The target was a RelE/ParE family toxin from a Serratia type II toxin-antitoxin system: MTDIYLTKTFQAFAARERISDATVIKAAREIRHENYEANLGGCVYKKRVARHGGGKRGGYRLLIAFREENRLFFMRGFAKSERENLSRDELAALKCLAALYLDFSPYRLYQLVNNKELKRLCDEQNSV

The starting binder was an antibody Fv: VH: QITLKESGPTLVKPTQTLTLTCTVSGFSLTSYDVHWIRQPPGKALEWLGVIFTNGSKTYNAAFMSRLTITKDNSKNQVVLTMNNMDPVDTATYYCARLNSLWNVLDYWGQGTLVTVSS VL: DIQMTQSPSSLSASVGDRVTITCKASQDIRKELAWYQQKPGKAPKLLIYDASKRHTGVPDRFSGSGYGTDFTFTISSLQPEDIATYFCQQYYSLQFTFGQGTKLEIK

The two are predicted to dock like this:
């Protein structure tokens, strides 16, 4: 079972780019199997995702915090057409935020979901 | 200044429904979550459940089939309802508020002893 | 559920003594542990949160330490008004669990 959390920033990006929950869940599965574009350090990974189910040609880059096997945090995303990478300062800030989320207790995470600061997706198909 | 007070029956017969009211003062139920905890005589405290500021609820899995927590923000009241009481449910029942900044139960009521016997 | 095992179950000490109580969690709870004081017929009172931080108004003779699974609560110099039951509580999980308590008495 995998707990997937989406920050407000990522939720806004996903809504704007019309990235489905199914696409997010697939990316989370791939990260857990070490299928990612780059390890950026600080438990932050860059994952390439195809747009609209048309394969992985062009599309999006997702920045995902992951350290423990049963939880991932989708922190941010950007379209390849808009930029290639985060700036050094942006990446440093993202790593600090990722460390904070990765250290939250299950109770704190529940509160953040209840307050709508995070959105939770559950990959129930992994329970088999 | 900050107070919580549990009220309700002190004696309940087996199979009956227990209803306890927590009346709060010195803070708003729109700003603080309220938890229910009980302590059977001579035993450890047991967490029963929580009602959040937004009205959502979560219960201890062992009790969730029998337990309902509701609130009325304007009356400063949180209500615990527990169905099908049994003598093993004899305990002192507490309400407590959660300080969300520190994630701790910072103020508790005095508790009310509920005895379940025929 | 996360089990909290507290020791000792009772303790007798003299005024001025250093008192130590321990609490062990069945799994890693990081720092998410609180200590409470409860006098007979009274509400529980929060003393320590985040394993080591004193709540407002708590005398500095009360302290806590620990991280992970092993936690310690200390009264550096026991006072007559410290007669109470003390218990730990984890809030790492939403399913809050409590230690069984330590009854402290003065000789």
């Amino acid at each position: 079972m995998t707990d997937i959390y989406l920050t407000k920033t990522f939720q806004a990006f996903a809504a704007r780019e019309r990235i489905s929950d199914a696409t997010v869940i697939k990316a989370a599965r791939e990260i857990r199997h070490e299928n990612y574009e780059a390890n950026l350090g600080g438990c932050v990974y860059k994952k390439r995702v195809a747009r609209h189910g048309g394969g992985k040609r062009g599309g999006y880059r997702l920045l995902i915090a992951f350290r423990e096997e049963n939880r991932l945090f989708f922190m941010r995303g950007f379209a390849k057409s808009e930029r290639e990478n985060l700036s050094r300062d942006e990446l440093a800030a993202l790593k600090c935020l990722a460390a904070l989320y990765l250290d939250f207790s299950p109770y704190r995470l529940y509160q953040l979901v209840n307050n709508k600061e995070l959105k939770r997706l559950c990959d129930e198909q992994n329970s088999v | 200044q900050i107070t919580l007070k549990e009220s309700g029956p002190t004696l309940v017969k087996p199979t009956q429904t227990l209803t306890l009211t927590c009346t709060v003062s010195g803070f708003s139920l729109t700003s603080y979550d309220v938890h229910w905890i009980r302590q059977p005589p001579g035993k450890a405290l047991e967490w029963l459940g929580v009602i959040f500021t937004n009205g959502s609820k979560t219960y201890n899995a062992a009790f969730m089939s029998r337990l309902t927590i509701t609130k009325d923000n304007s009356k400063n009241q949180v209500v615990l309802t527990m169905n099908n009481m049994d003598p093993v449910d004899t305990a002192t029942y507490y309400c407590a508020r959660l300080n969300s900044l520190w994630n701790v139960l910072d103020y508790w009521g005095q508790g009310t002893l509920v005895t379940v016997s025929s | 559920d996360i089990q909290m095992t507290q020791s000792p179950s009772s303790l007798s000490a003299s005024v001025g003594d250093r008192v130590t109580i321990t609490c062990k969690a069945s799994q890693d709870i990081r720092k998410e542990l609180a200590w409470y004081q409860q006098k007979p017929g009274k509400a529980p009172k929060l003393l320590i949160y985040d394993a080591s931080k004193r709540h407002t108004g708590v005398p500095d003779r009360f302290s806590g330490s620990g991280y992970g699974t092993d936690f310690t609560f200390t009264i550096s110099s026991l006072q007559p008004e410290d007669i109470a039951t003390y218990f730990c509580q984890q809030y790492y999980s939403l399913q809050f669990t409590f230690g069984q308590g330590t009854k402290l008495e003065i000789k």

Binder residues are marked HC (heavy chain) or LC (light chain) and numbered sequentially along each chain, while target residues carry no prefix. Every structure and outcome here came from a prediction model, and no binding was measured.

The site lay near the toxin's C-terminus, from D103 to K116, and was largely helical. In the starting model, Y107 was surrounded by HC L98, HC N103, LC L94 and LC F96, and its backbone was hydrogen-bonded to that of LC Y92. CDR-H2 lay against Y110 and N114, CDR-H3 formed hydrogen bonds to R108 and Q111, and LC R30 reached the backbone of D103. Each round altered the best design so far, called the template, and was compared with it.

Round 1 made the change HC N54->L in CDR-H2, where the asparagine had formed a hydrogen bond to the backbone of N114. The variant ranked higher and became the template. The leucine packed against N115 and K116, and other contacts shifted too: HC D33 gained a hydrogen bond to Q111, HC F52 packed against Q111, HC H35 met Y107, and LC R30 was no longer close to the like-charged R67. Even polar residues such as lysine offer hydrocarbon surface, and covering it was probably worth more than the lost hydrogen bond.

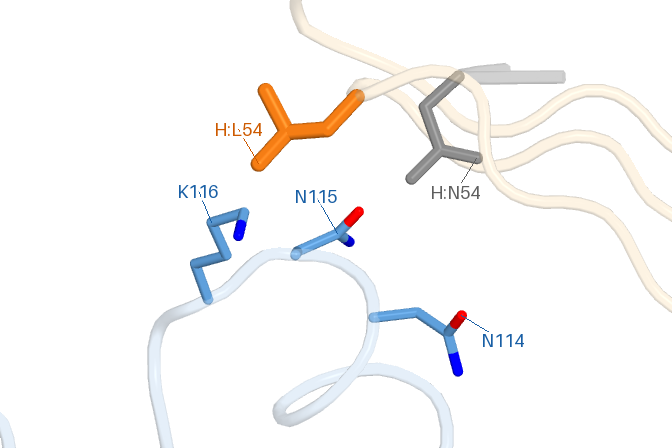
HC N54->L beside N114, N115 and K116, with the old side chain in gray, the new one in orange and target residues in blue. Throughout, dashed lines are the polar contacts of just the one model drawn; only those that persist from model to model count as bonds in the text.

Round 2 tried HC T58->G, removing a CDR-H2 side chain that both hydrogen-bonded to Y110 and packed against it. The prediction was about level, and the template was kept. Glycine only grazed Y110, which suggested that the threonine's contacts added little, or that a more flexible backbone made up for them.

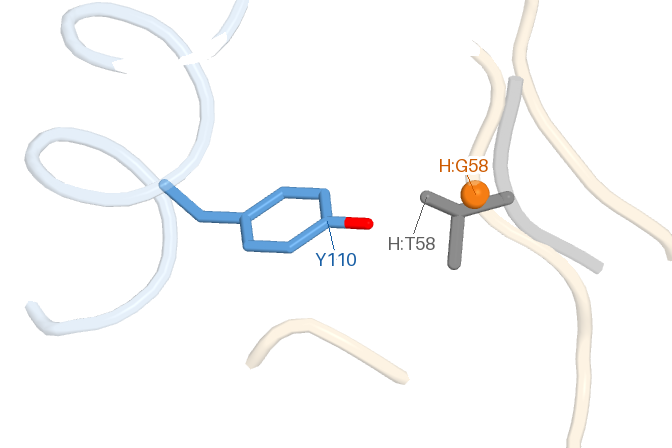
HC T58->G next to Y110.

In round 3, LC R30->S replaced the CDR-L1 arginine that hydrogen-bonded to the backbone of D103. The variant was predicted to bind far worse and was dropped. The model could no longer place the antibody with confidence, so there were no new contacts to read. Serine was probably too short to reach D103, and this template may have relied on that anchor.

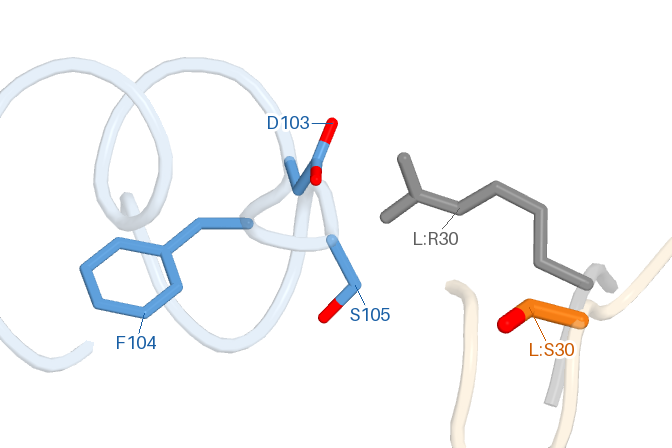
LC R30->S with D103, F104 and S105.

Round 4 combined HC F52->W/L54->D/S100->D. The phenylalanine had rested on Y110, Q111 and N114, the leucine on N115 and K116, and the CDR-H3 serine had made a backbone hydrogen bond to R108. This design came out far behind in the prediction, with no reliable binding mode. A larger ring may have crowded the helix, and the new carboxylates may have been costly to bury, but no single change could be blamed.

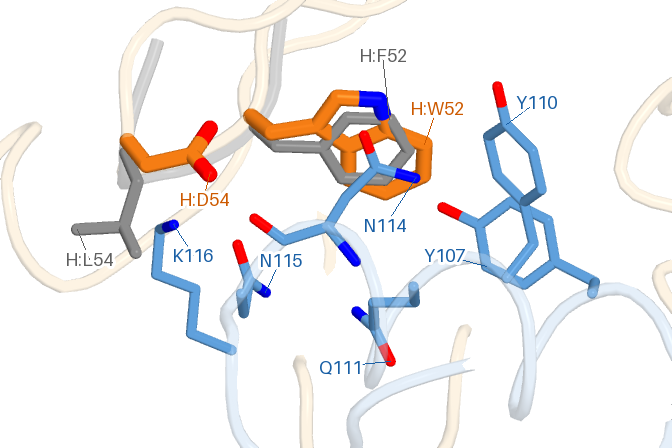
HC F52->W/L54->D laid onto the template's pose, with Y107, Y110, Q111, N114, N115 and K116.

Round 5 tested HC F52->L alone, at the ring that covered Y110, Q111 and N114. It ranked about the same and was not carried forward. Leucine packed against the same residues while its neighbours adjusted: HC D33 gained a hydrogen bond to Y107, HC T53 and HC L54 shifted some of their contacts toward N114, and HC T58 stopped packing against Y110. The patch apparently did not require an aromatic partner.

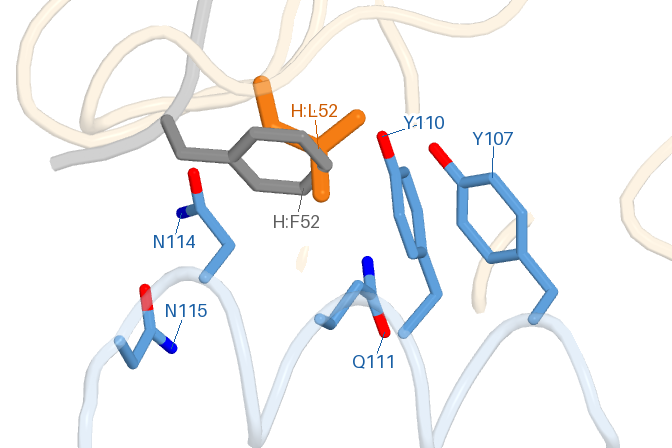
HC F52->L among Y107, Y110, Q111, N114 and N115.

Round 6 turned to CDR-L3 with LC F96->Y, adding a hydroxyl to a ring that packed against Y107. The modelled interface deteriorated sharply, leaving the antibody's position uncertain, and the template stood. One plausible reason was that the hydroxyl entered an enclosed space where it shed water without finding a hydrogen-bond partner.

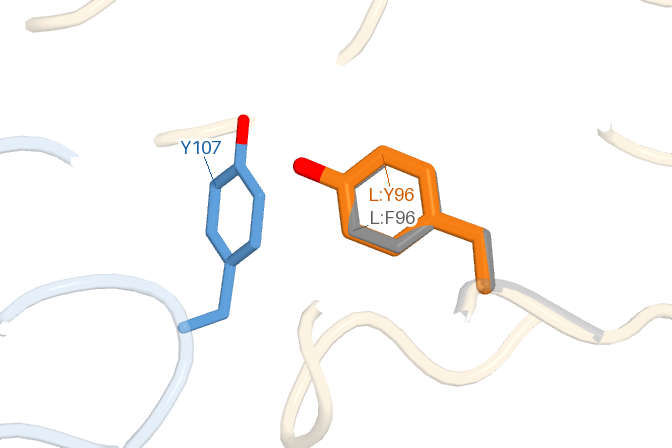
LC F96->Y laid onto the template's pose, beside Y107.

The change in round 7 was HC D33->S, at a CDR-H1 aspartate that hydrogen-bonded to Q111 and N115. The variant ranked far lower and was set aside. No dependable complex emerged. A carboxylate is a good acceptor for glutamine and asparagine amides, and the shorter, neutral serine probably could not stand in for it.

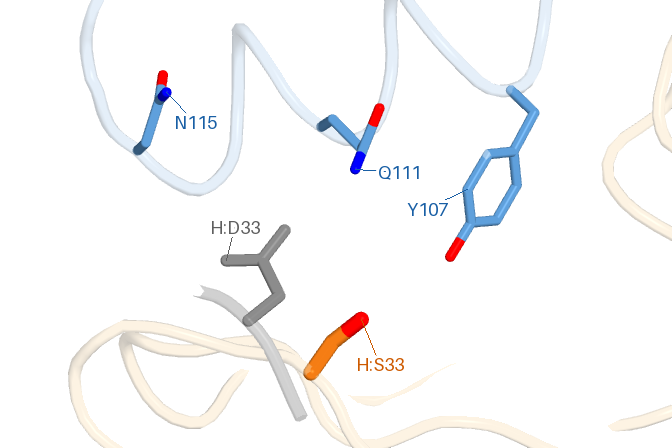
HC D33->S with Y107, Q111 and N115.

Round 8 introduced LC Y91->A in CDR-L3, where the tyrosine only brushed S105 and Y107. The design was predicted to bind worse and was not kept. Alanine made similarly faint contact, while LC R30 moved back near the positive charge of R67. Direct contacts did not explain the loss; the tyrosine may have been supporting the surrounding loops.

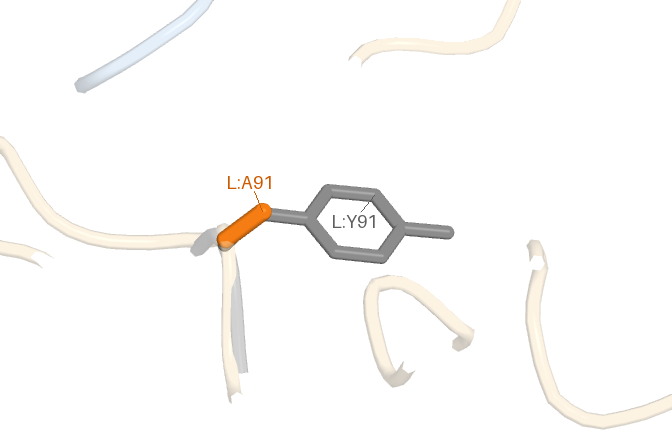
LC Y91->A, with no target residue close enough to be drawn.

In round 9, LC F96->W put a larger ring in place of the phenylalanine lying against Y107. The result was roughly a tie, so the template stayed. Tryptophan still packed against Y107, but HC H35 and HC L98 no longer did, so its bulk seemed to trade one contact for another. Its tolerance also suggested that tyrosine's trouble here had been the hydroxyl more than size.

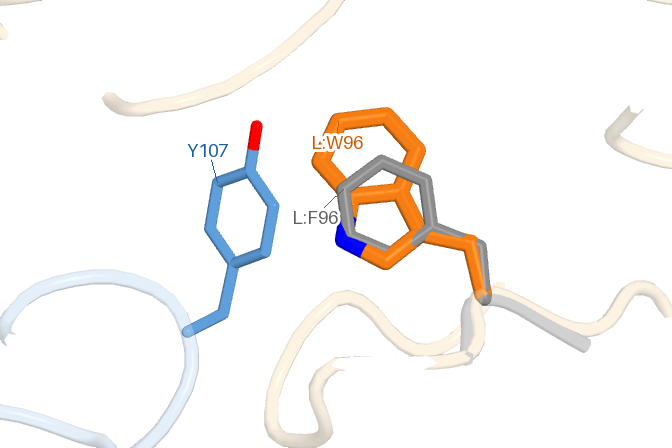
LC F96->W beside Y107.

Round 10 brought together HC D33->E/HC T53->I/LC R30->S. The aspartate had hydrogen-bonded to Q111 and N115, the CDR-H2 threonine to N115 through both backbone and side chain, and the arginine to the backbone of D103. The variant ranked about level with the template, which was retained. HC E33 bonded to Y107 and Q111, HC I53 packed against N115, and LC S30 had no lasting contact with the toxin. Because LC R30->S alone had been so damaging, one or both heavy-chain changes probably compensated. A neutral combination can hide opposing effects.

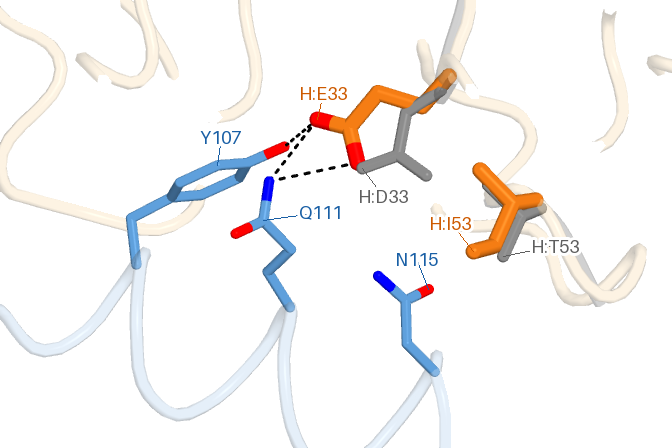
HC D33->E/T53->I with Y107, Q111 and N115.

Round 11 made HC F52->Q, placing an amide where the ring had packed against Y110, Q111 and N114. It fell far behind in the prediction and gave no trustworthy pose. Since leucine, of similar size to glutamine, had been tolerated, polarity was the likely problem: this face of the helix seemed to need a nonpolar cover.

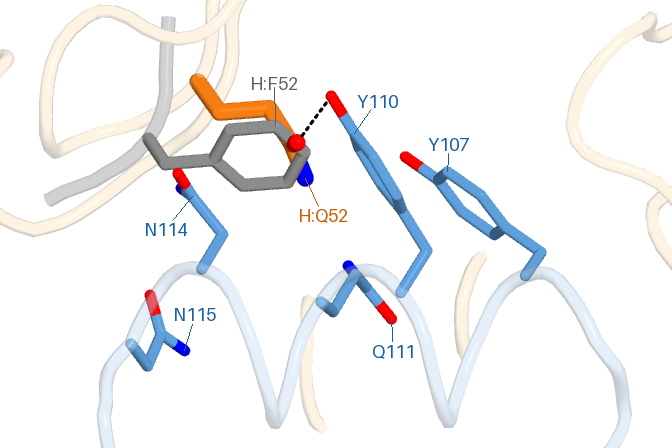
HC F52->Q among Y107, Y110, Q111, N114 and N115.

Round 12 removed a methyl group with HC T53->S, at the residue whose backbone and side chain bonded to N115. The ranking hardly moved, and the change was not adopted. Serine kept the side-chain hydrogen bond, the backbone bond passed to HC L54, and HC H35 lost its packing against Y107. The methyl group appeared to matter little.

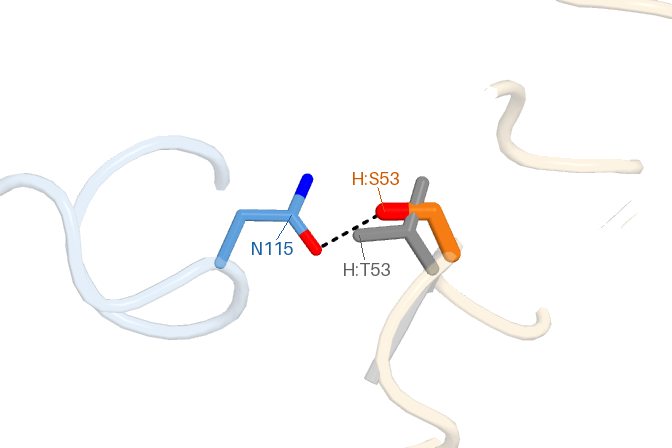
HC T53->S next to N115.

Round 13 tried HC F52->W/HC L54->N/LC R30->Q. The old residues had respectively packed against Y110, Q111 and N114, packed against N115 and K116, and bonded to the backbone of D103. Predicted binding was far worse, with no well-defined complex, and the template was unchanged. The set undid the gain of round 1 and removed an arginine already seen to matter. Tryptophan at HC 52 had now appeared in two poor variants but never alone, so its own effect remained unknown.

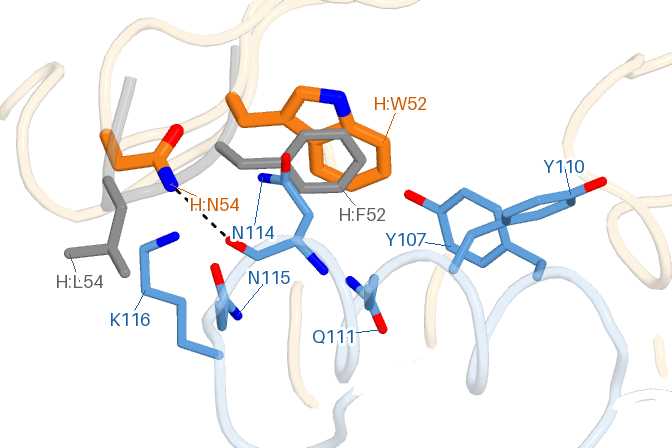
HC F52->W/L54->N with Y107, Y110, Q111, N114, N115 and K116.

Round 14 consisted of HC D33->E/L54->G/S100->N. The aspartate had bonded to Q111 and N115, the leucine had covered N115 and K116, and the serine had made a backbone bond to R108. The design came out about even and did not replace the template. HC E33 again bonded to Y107 and Q111, HC N100 kept the bond to R108, and HC G54 scarcely reached N115. HC H35 and HC L98 lost their packing against Y107, and HC T53 its backbone bond to N115. Losing the leucine may have cancelled a gain from the other changes.

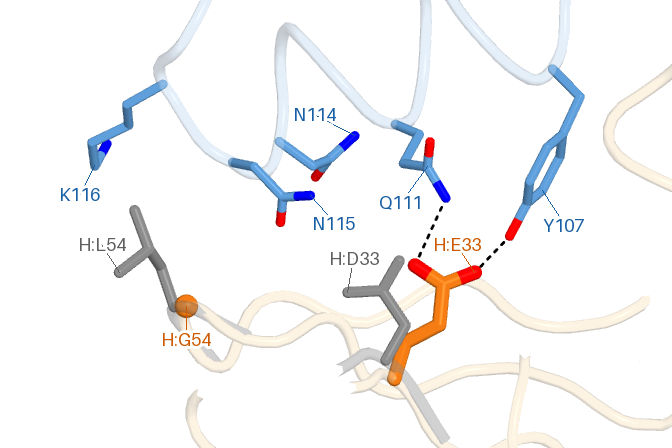
HC D33->E/L54->G with Y107, Q111, N114, N115 and K116.

Round 15 applied HC D33->E alone, lengthening the acid that bonded to Q111 and N115. The modelled interface improved, and this variant became the template. Glutamate bonded to Y107 and Q111, although HC H35 no longer packed against Y107 and HC T53 lost its backbone bond to N115. The extra methylene probably put the carboxylate in better reach of the central tyrosine while keeping Q111. That gain could also have offset losses in rounds 10 and 14.

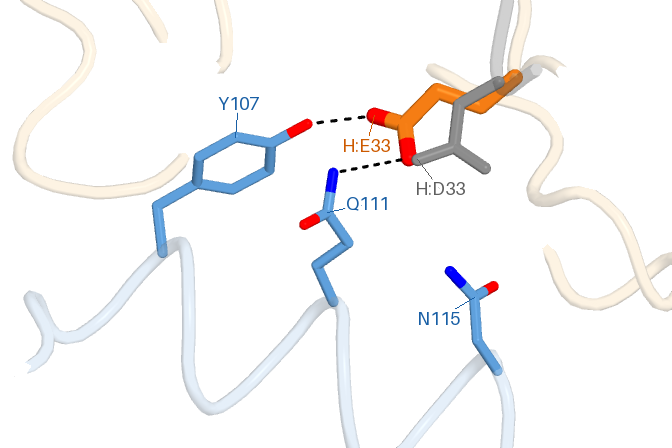
HC D33->E with Y107, Q111 and N115.

Round 16 tested HC T53->I/HC S100->N/LC Q95->P. The threonine had hydrogen-bonded to N115, the serine had made its backbone bond to R108, and the CDR-L3 glutamine had no persistent target contact. The combination came out ahead in the prediction and was taken as the template. HC I53 packed against N115, HC N100 kept the R108 bond and added one to Q111, and HC N103 now packed against R108. LC P95 made no steady contact either, though proline may have stiffened its loop. Closer engagement of CDR-H3 was a plausible cause, but the credit could not be divided among the changes.

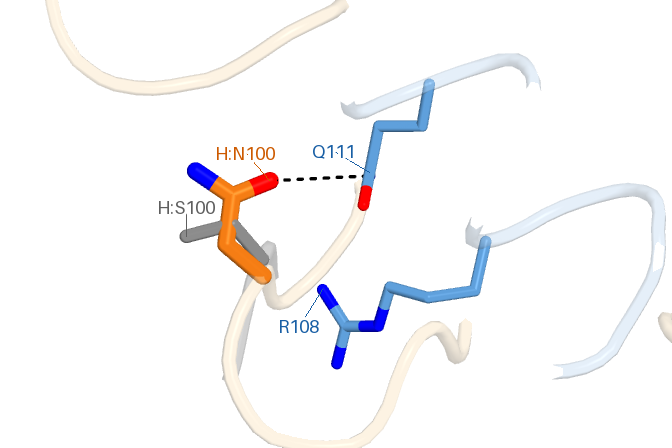
HC S100->N with R108 and Q111.

Round 17 made HC T58->P, at the threonine that hydrogen-bonded to Y110 and packed against it. The variant ranked lower and was discarded. Proline kept the packing but lost the hydrogen bond, while HC F52 gained packing against Y107 and HC S56 against N114. Glycine had given up the same bond at no evident cost, so the likelier cause was proline's constraint on the backbone.

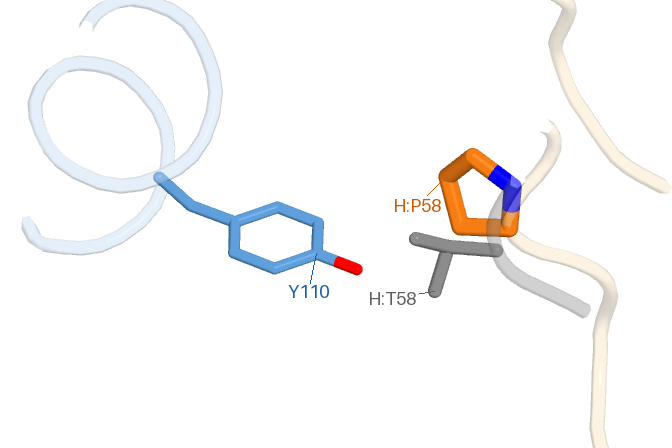
HC T58->P next to Y110.

The best design overall came from round 16 and carried HC D33->E/T53->I/N54->L/S100->N together with LC Q95->P. It ranked far higher than the starting Fv, and its interface was predicted with confidence.

Its sequence was: VH: QITLKESGPTLVKPTQTLTLTCTVSGFSLTSYEVHWIRQPPGKALEWLGVIFILGSKTYNAAFMSRLTITKDNSKNQVVLTMNNMDPVDTATYYCARLNNLWNVLDYWGQGTLVTVSS VL: DIQMTQSPSSLSASVGDRVTITCKASQDIRKELAWYQQKPGKAPKLLIYDASKRHTGVPDRFSGSGYGTDFTFTISSLQPEDIATYFCQQYYSLPFTFGQGTKLEIK

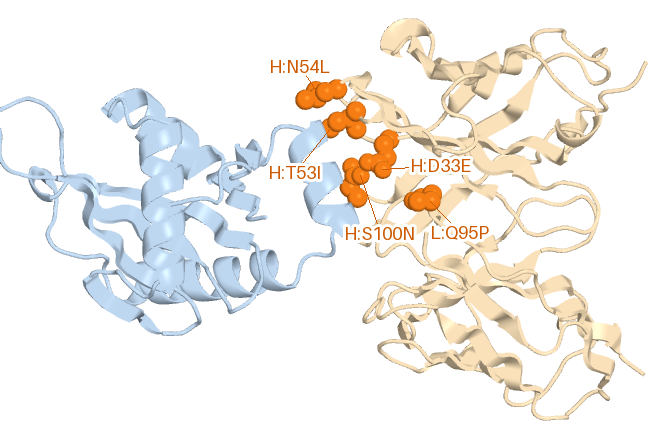
The whole final complex, with the target in pale blue, the binder in pale orange and the side chains that differ from the start as orange spheres.

The predictions favored a binder that enclosed Y107 and supplied hydrogen-bond partners to Q111. Glutamate at HC 33 served both residues and did better than aspartate. HC L98, HC N103, LC L94 and LC F96 packed around Y107, with tryptophan also tolerated at LC 96, while HC N100 and HC N103 bonded to Q111. From Y110 to K116, the preference was for nonpolar CDR-H2 side chains: phenylalanine or leucine at HC 52, and leucine at HC 54. HC I53, HC N100 and LC P95 were favored as a set, without separate evidence for each. At the other end of the site, LC Y92 held the backbone of Y107, and the long LC R30 reached the backbones of D103 and F104.

The predictions argued against a polar side chain like glutamine at HC 52, serine at HC 33, tyrosine at LC 96 and proline at HC 58. They also disfavored shortening LC R30 without compensation elsewhere, and trimming LC Y91 to alanine, even though its ring hardly met the toxin.